Q: The target is a fibronectin type-III domain-containing protein from Tessaracoccus.

Target sequence: MSGFKTQLSRLTRLPWCCRPPAAPSGLTATPGGGSAEVQVTWDPLAASASVAHYRVYRRKTTGQFDLLAVVTADALGLLEPGRLGVVDAPDYWPWPSGGDPSAERCYAVSAVSTRGLEGPMSGLACALPL

Starting binder: QSFYYRVAKLFTKAWNAFNRLLESGGGDKKLLEKFHIELEKMFTLARSTDNEEERKQFIKMMKRFFEVLLEEYNEYKAKRQ

Co-folded model of the target and the binder:
Amino acid sequence: MSGFKTQLSRLTRLPWCCRPPAAPSGLTATPGGGSAEVQVTWDPLAASASVAHYRVYRRKTTGQFDLLAVVTADALGLLEPGRLGVVDAPDYWPWPSGGDPSAERCYAVSAVSTRGLEGPMSGLACALPL
Amino acid sequence: QSFYYRVAKLFTKAWNAFNRLLESGGGDKKLLEKFHIELEKMFTLARSTDNEEERKQFIKMMKRFFEVLLEEYNEYKAKRQ
Repeated sequence: MSGFKTQLSRLTRLPWCCRPPAAPSGLTATPGGGSAEVQVTWDPLAASASVAHYRVYRRKTTGQFDLLAVVTADALGLLEPGRLGVVDAPDYWPWPSGGDPSAERCYAVSAVSTRGLEGPMSGLACALPL
Repeated sequence: QSFYYRVAKLFTKAWNAFNRLLESGGGDKKLLEKFHIELEKMFTLARSTDNEEERKQFIKMMKRFFEVLLEEYNEYKAKRQ
């Protein structure tokens, strides 16, 4: 028992690189350049957080979240200097869409560490698209 | 619209379509892995375009990739009907 508890204690005392990253900050949702488009941007976590990628979620009408996109640091600065982001466009395509493109859309983002640990979602950012 | 805004838009559409294909249970495992790898490279590849003509071809490639995802989804639906 003591050897087993000692091993568990060592495993639960993982270095900082093995803990889930903090919730991303600065999440903003604004109407995009086109009809019913929303630009979603956020601040990257510090390099010390060892983030592998971010998961962008969009809230459904049920209140549950869909995984919208997975974003790596490769996207840094493409939409806004120093920030990460995606553009959510109307959900109209050959398969049925569950959303009203003119309705308010809300997003949250989480970070996933290089060890595969997903941290908590950010607060919500919402936009009423134009 | 800027080139990167268009890339970000198509990237999101492609991811959304890929997620719906996964949710449906369509596509074989190796094809799904290939789609995932291509999605992960999209922004890196976009950054490597140096001129307007390359950027136009990159946008065309992204649109074709999205169409392939839709085609796979539709083929899966047809087989399950």

All structures and binding outcomes here are computed, not measured.

What does Y5D do in the binder's first helix?

A: It ranks far lower. Y5 lies against the target's G32, L79 and V87 and hydrogen-bonds to E37 and the G33 backbone. With aspartate, no reliable binding arrangement emerges, plausibly because it loses the ring and brings negative charge near E37.

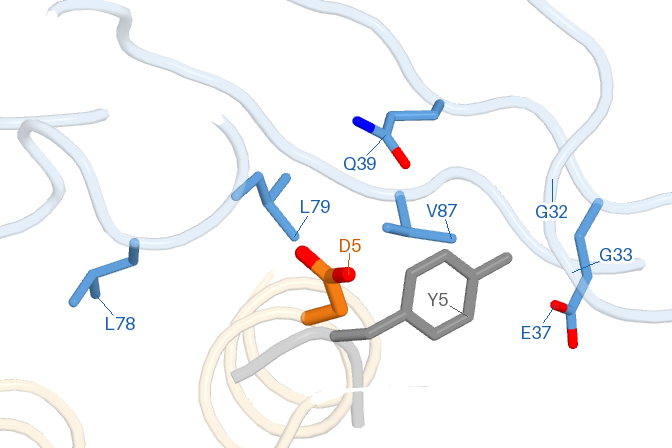
Y5D overlaid on the earlier pose near target G32, E37 and V87, with the old side chain gray, the new one orange and target residues blue. Dashes in these pictures mark polar contacts in a single prediction; a bond that most other predictions lack is treated as absent in the text.

Q: And R20V, further along that helix?

A: The modelled interface deteriorates sharply. Arginine rests on the target's W93 and W95, while valine touches W95 and P96. A short, branched side chain may reach W93 poorly, and it also suits a helix less well.

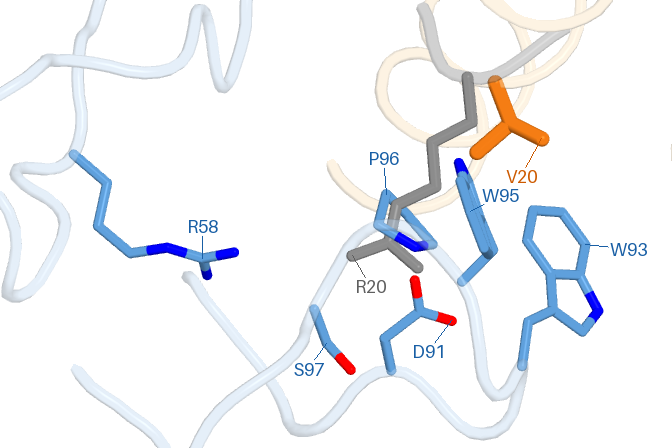
R20V beside target W93, W95 and P96.

Q: How does F11A in helix 1 fare?

A: It ranks lower. F11 covers the target's V86, which alanine cannot reach, and binder A8 and N19 each lose a contact too. The ring probably helps seat the helix on this hydrophobic strand.

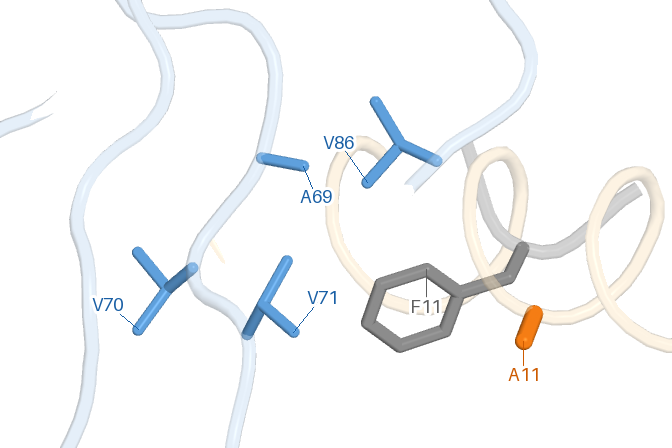
F11A with target V70 and V86.

Q: What about N16P in the same helix?

A: This variant ranks much lower. N16 only grazes the target's R58, L68, D91 and W93. Proline meets P96 instead, and the binder shifts, pulling its F43 off target D74, A75 and L78. Proline lacks a backbone NH, so it likely distorts the helix.

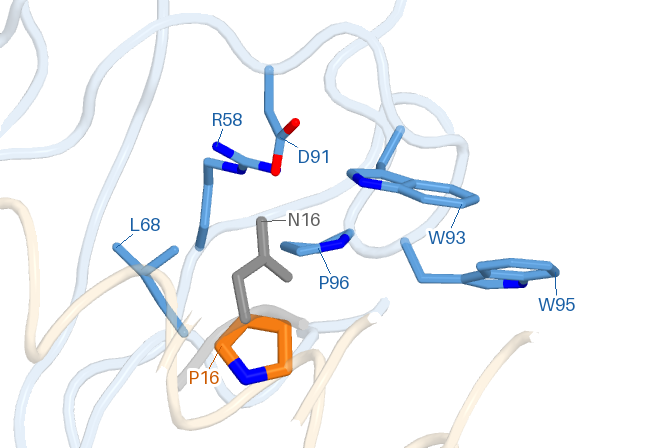
N16P among target R58, L68, W93 and P96.

Q: What happens with F43Y and R47F in helix 2?

A: The modelled interface deteriorates greatly. In the baseline, F43 sits on the target's D74, A75 and L78, and R47 hydrogen-bonds to the backbone of D74 and L76. The variant has no dependable placement. Phenylalanine cannot make those bonds, but either change could be responsible.

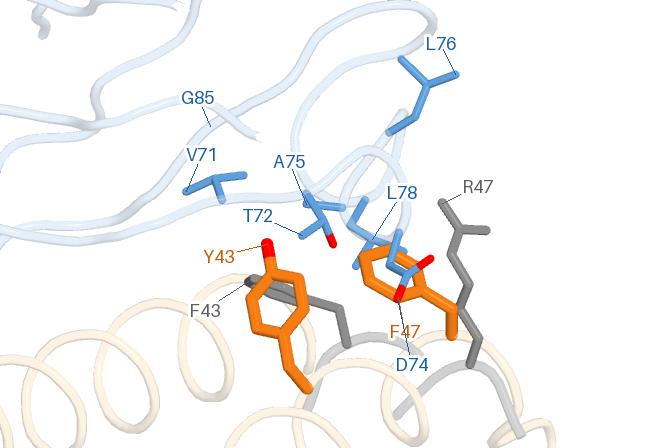
F43Y and R47F overlaid on the earlier pose near target D74, A75 and L78.

Q: And W15A with R47K?

A: The ranking is essentially unchanged, so the baseline stays. Alanine keeps W15's contact with target A69 but loses V70, and lysine holds none of R47's contacts. The binder shifts, bringing its V7 onto target L78 and its T12 onto V86, which may compensate.

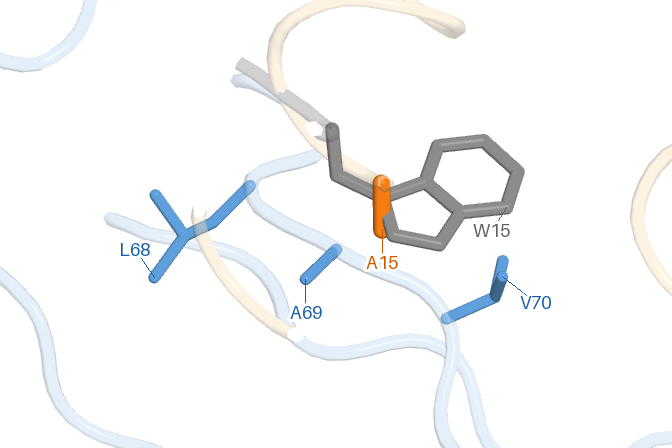
W15A beside target A69 and V70.

Q: What does K9E do in helix 1?

A: It ranks far lower. K9 forms a salt bridge with the target's E37 and lies along V87 and A89. Reversing the charge probably turns attraction into repulsion, and no convincing complex is predicted.

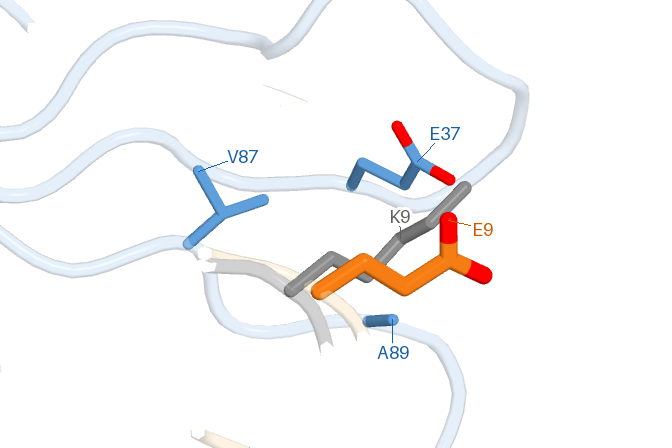
K9E overlaid on the earlier pose near target E37, V87 and A89.

Q: How about A17I in helix 1 with Y73H in helix 3?

A: Together they rank much lower. Neither position has a steady hold on the target, before or after. Elsewhere, binder R47 leaves target L78, and binder E40 approaches the like-charged D74. The effect seems indirect and cannot be assigned to one change.

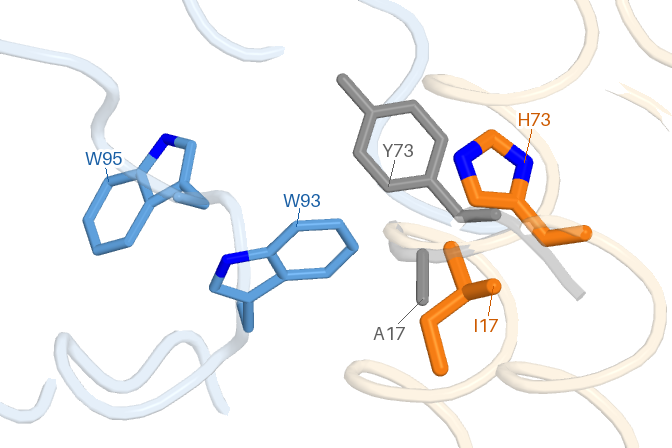
A17I and Y73H with target W93 and W95.

Q: And A17Y alone?

A: The modelled interface deteriorates severely. Tyrosine, like alanine, makes no lasting target contact, though binder T44 loses its hydrogen bond to target D74. Extra bulk may disturb the binder's own packing, but the contacts leave this unexplained.

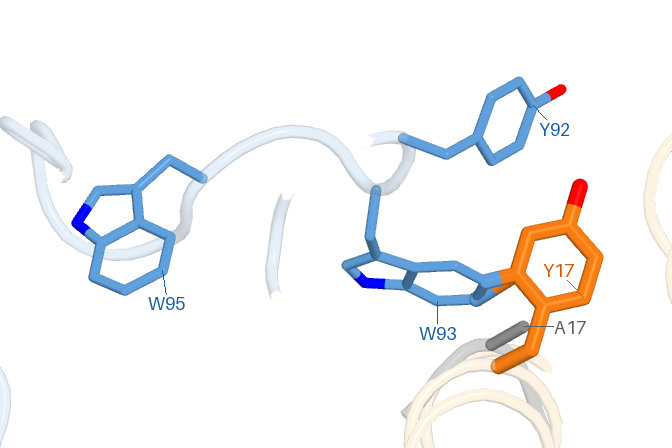
A17Y with target Y92, W93 and W95.

Q: What comes of Y4R in helix 1 with D50K in a loop?

A: The pair ranks far lower. Arginine keeps Y4's contact with target L78 and adds a hydrogen bond to the G77 backbone, while position 50 stays off the interface. Binder Y5, A8 and N19 trade or lose contacts, so the helix may sit less well, through either change.

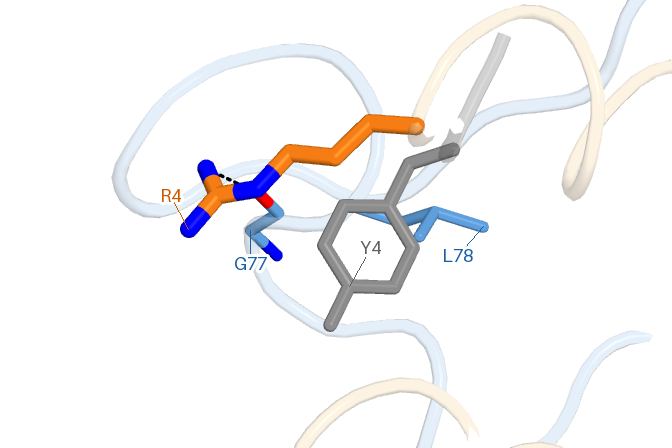
Y4R beside target G77 and L78.

Q: What about K13Q in helix 1?

A: It falls a long way in the ranking. Lysine only brushes the target's A89 and P90, whereas glutamine hydrogen-bonds to the A89 backbone and touches Y92. Binder F43 and T44 both lose target D74, however, so the local gain may come at helix 2's expense.

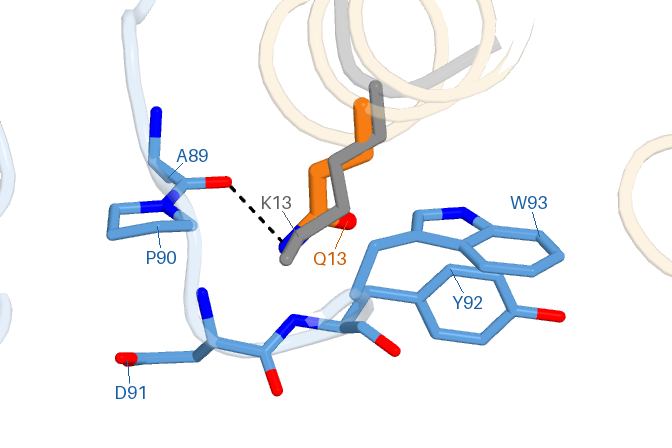
K13Q near target A89, P90 and Y92.

Q: And A8V in that helix?

A: The modelled interface improves, and this becomes the baseline. Valine keeps alanine's contacts with the target's L79, V86 and V87 and adds L78, while binder T12 gains V86. A slightly larger nonpolar side chain seems to fill this hydrophobic patch more fully.

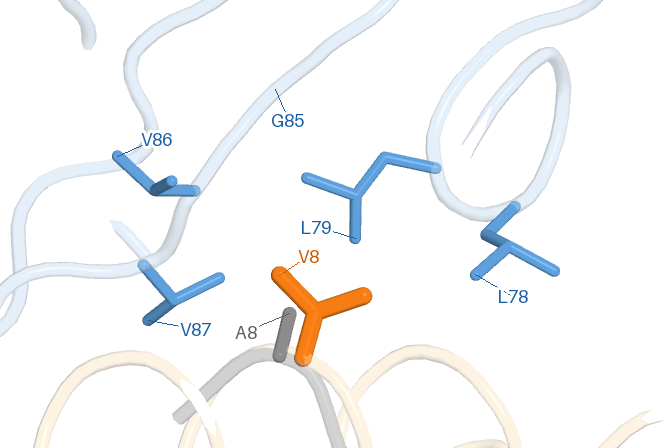
A8V among target L78, L79, V86 and V87.

Q: How do N19Q in helix 1 and F66L in helix 3 fare?

A: They rank about level with the baseline and are not kept. Glutamine still touches target L67 but loses N19's hydrogen bonds to the L67 and L68 backbone. Leucine meets target Y92, where F66 only skims W93. The effects may be small, or may cancel.

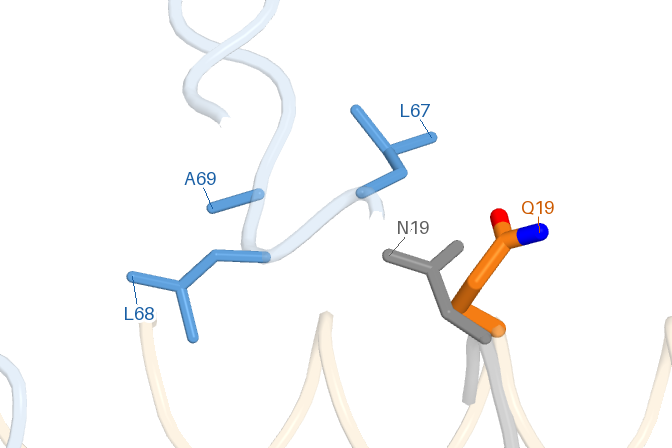
N19Q beside target L67 and L68.

Q: What does T44A do in helix 2?

A: The modelled interface deteriorates markedly. T44 hydrogen-bonds to the target's D74, and alanine, lacking a hydroxyl, makes no steady contact. That bond probably anchors helix 2 in this pose.

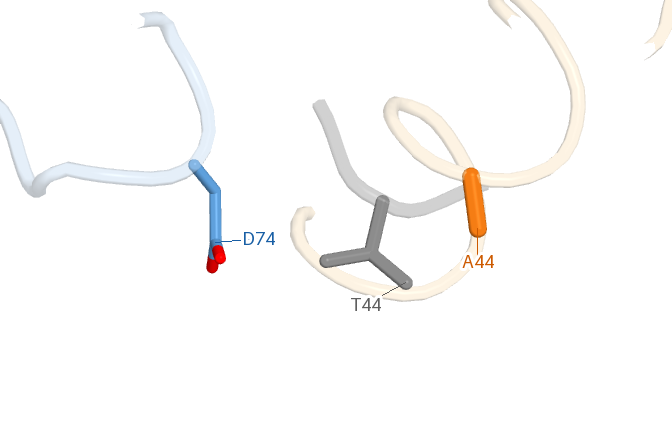
T44A with target D74.

Q: And V8N with R47L?

A: This variant ranks far lower, with no reliable docking. Asparagine brings a polar amide to valine's hydrophobic site among target L78, L79, V86 and V87. Leucine cannot make R47's bonds to the target backbone. Those bonds were also lost at no net cost with W15A and R47K, which casts suspicion on V8N without isolating it.

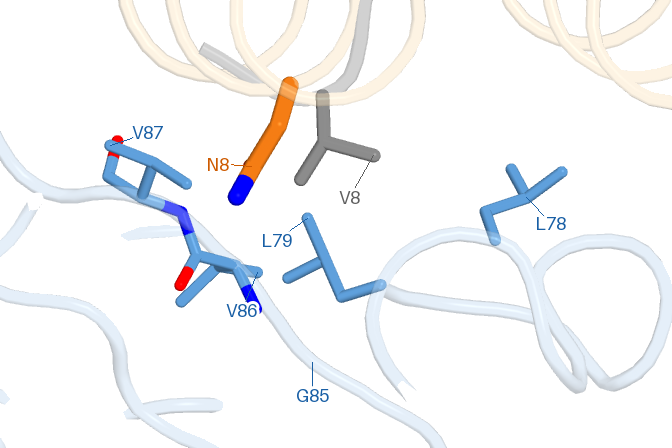
V8N overlaid on the earlier pose near target L78, L79, V86 and V87.

Q: What happens with K13M and R20Q, both in helix 1?

A: The variant ranks higher and becomes the baseline. Methionine rests on target A89, whereas K13 now touches Y92. Glutamine gives up R20's salt bridge with target D66 and its packing on W93 and W95, but also removes a positive charge near R58.

The binder shifts. Its F43 leaves target D74 and A75, while its K30 meets W93, K34 pairs with D91, and Q57 hydrogen-bonds to the D74 backbone. This new seating may explain the gain, though neither change can be credited alone.

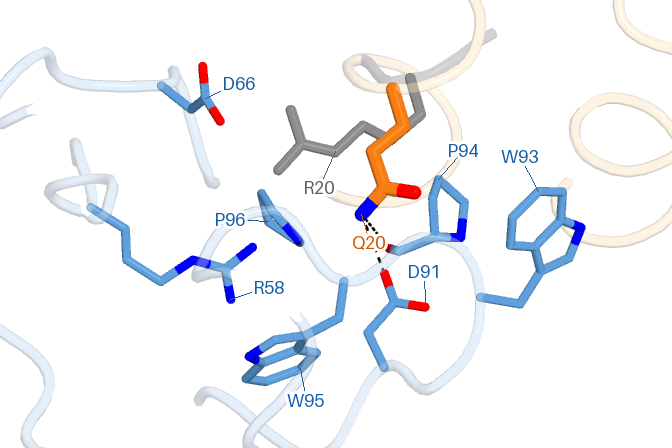
R20Q near target R58, D66, W93 and W95.

Q: How about Y4L with M13F?

A: The modelled interface deteriorates substantially. Leucine still touches target L78, and phenylalanine extends methionine's A89 contact to P90 and Y92. Yet binder K30 loses target W93, and binder Q57 loses its bond to D74. One or both changes may unsettle the new seating.

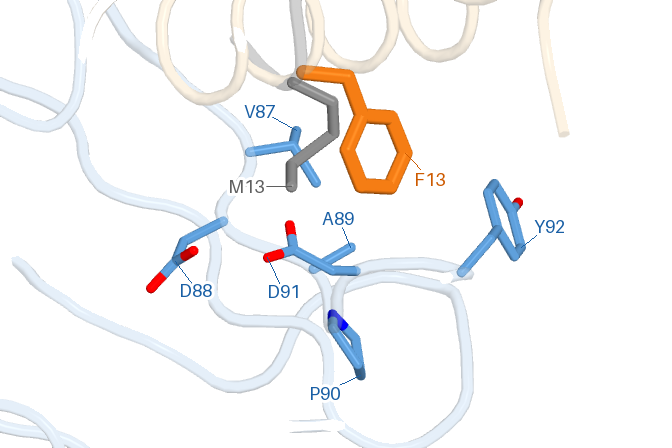
M13F beside target A89, P90 and Y92.

Q: And N16D?

A: It ranks much lower, and no trustworthy pose is found. In this baseline, N16 hydrogen-bonds to target R58 and has a backbone hydrogen bond with L68. Aspartate might seem to suit R58, but burying its charge against L68, near the target's D91, could be costly.

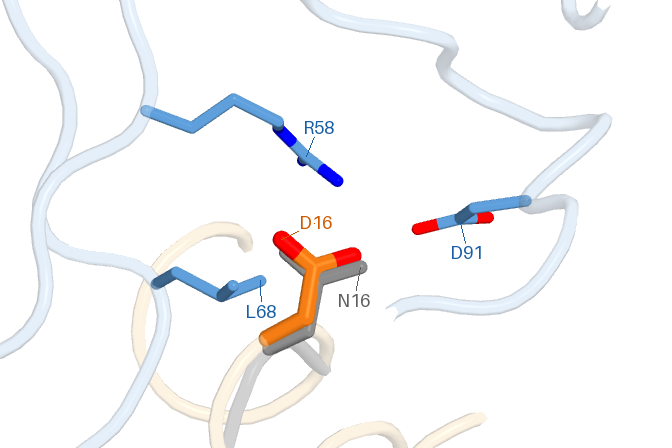
N16D overlaid on the earlier pose near target R58, L68 and D91.

Q: What do W15F and M61F do?

A: They rank far lower. Phenylalanine 15 spreads over target L67 through V70 but cannot make tryptophan's hydrogen bond to the V70 backbone. In helix 3, phenylalanine 61 loses methionine's contact with target L78. The binder shifts, and its N16 and N19 lose bonds to the target backbone. Either change could drive this.

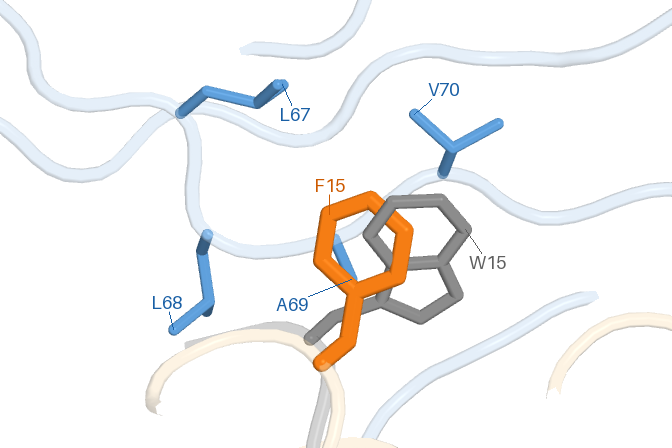
W15F along target L67, L68, A69 and V70.

Q: Which design is best overall?

A: The one carrying A8V, K13M and R20Q. It ranks far higher than the start, and its interface is predicted with confidence.

Final sequence: QSFYYRVVKLFTMAWNAFNQLLESGGGDKKLLEKFHIELEKMFTLARSTDNEEERKQFIKMMKRFFEVLLEEYNEYKAKRQ

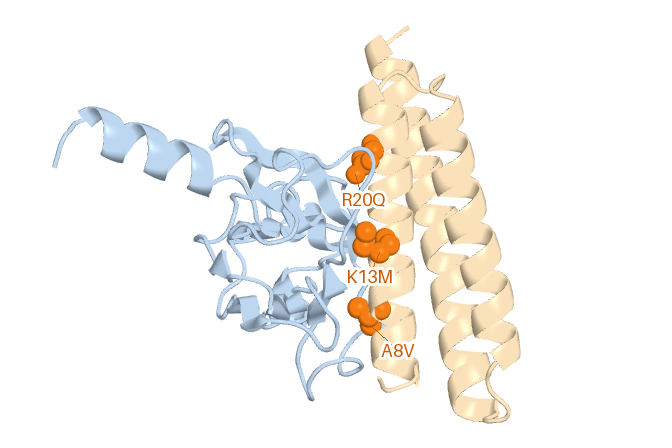
The final complex, with the target pale blue, the binder pale orange and side chains that differ from the start as orange spheres.

Q: What does this target want from a binder?

A: The predictions favor a helix laid across the target's hydrophobic L78, L79, V86 and V87, with tyrosine at binder position 5, valine at 8 and a large nonpolar ring at 11. Polar partners flank that patch: lysine at 9 for target E37 and a neutral amide at 16 for R58. Binder T12, W15 and N19 bond to the target backbone, although paired changes at 15 and 19 were tolerated in earlier baselines.

Methionine at 13 and glutamine at 20 are favored as a pair. With them, binder K30 and K34 engage target W93 and D91, and helix 3 meets D74 and L78. Before that shift, D74 favors a hydrogen-bonding side chain at binder position 44.

The predictions argue against acidic residues at 5, 9 and 16, proline within the first helix, valine at 20 and probably bulk at 17. Extra local contacts often fail to help when others are lost across the interface.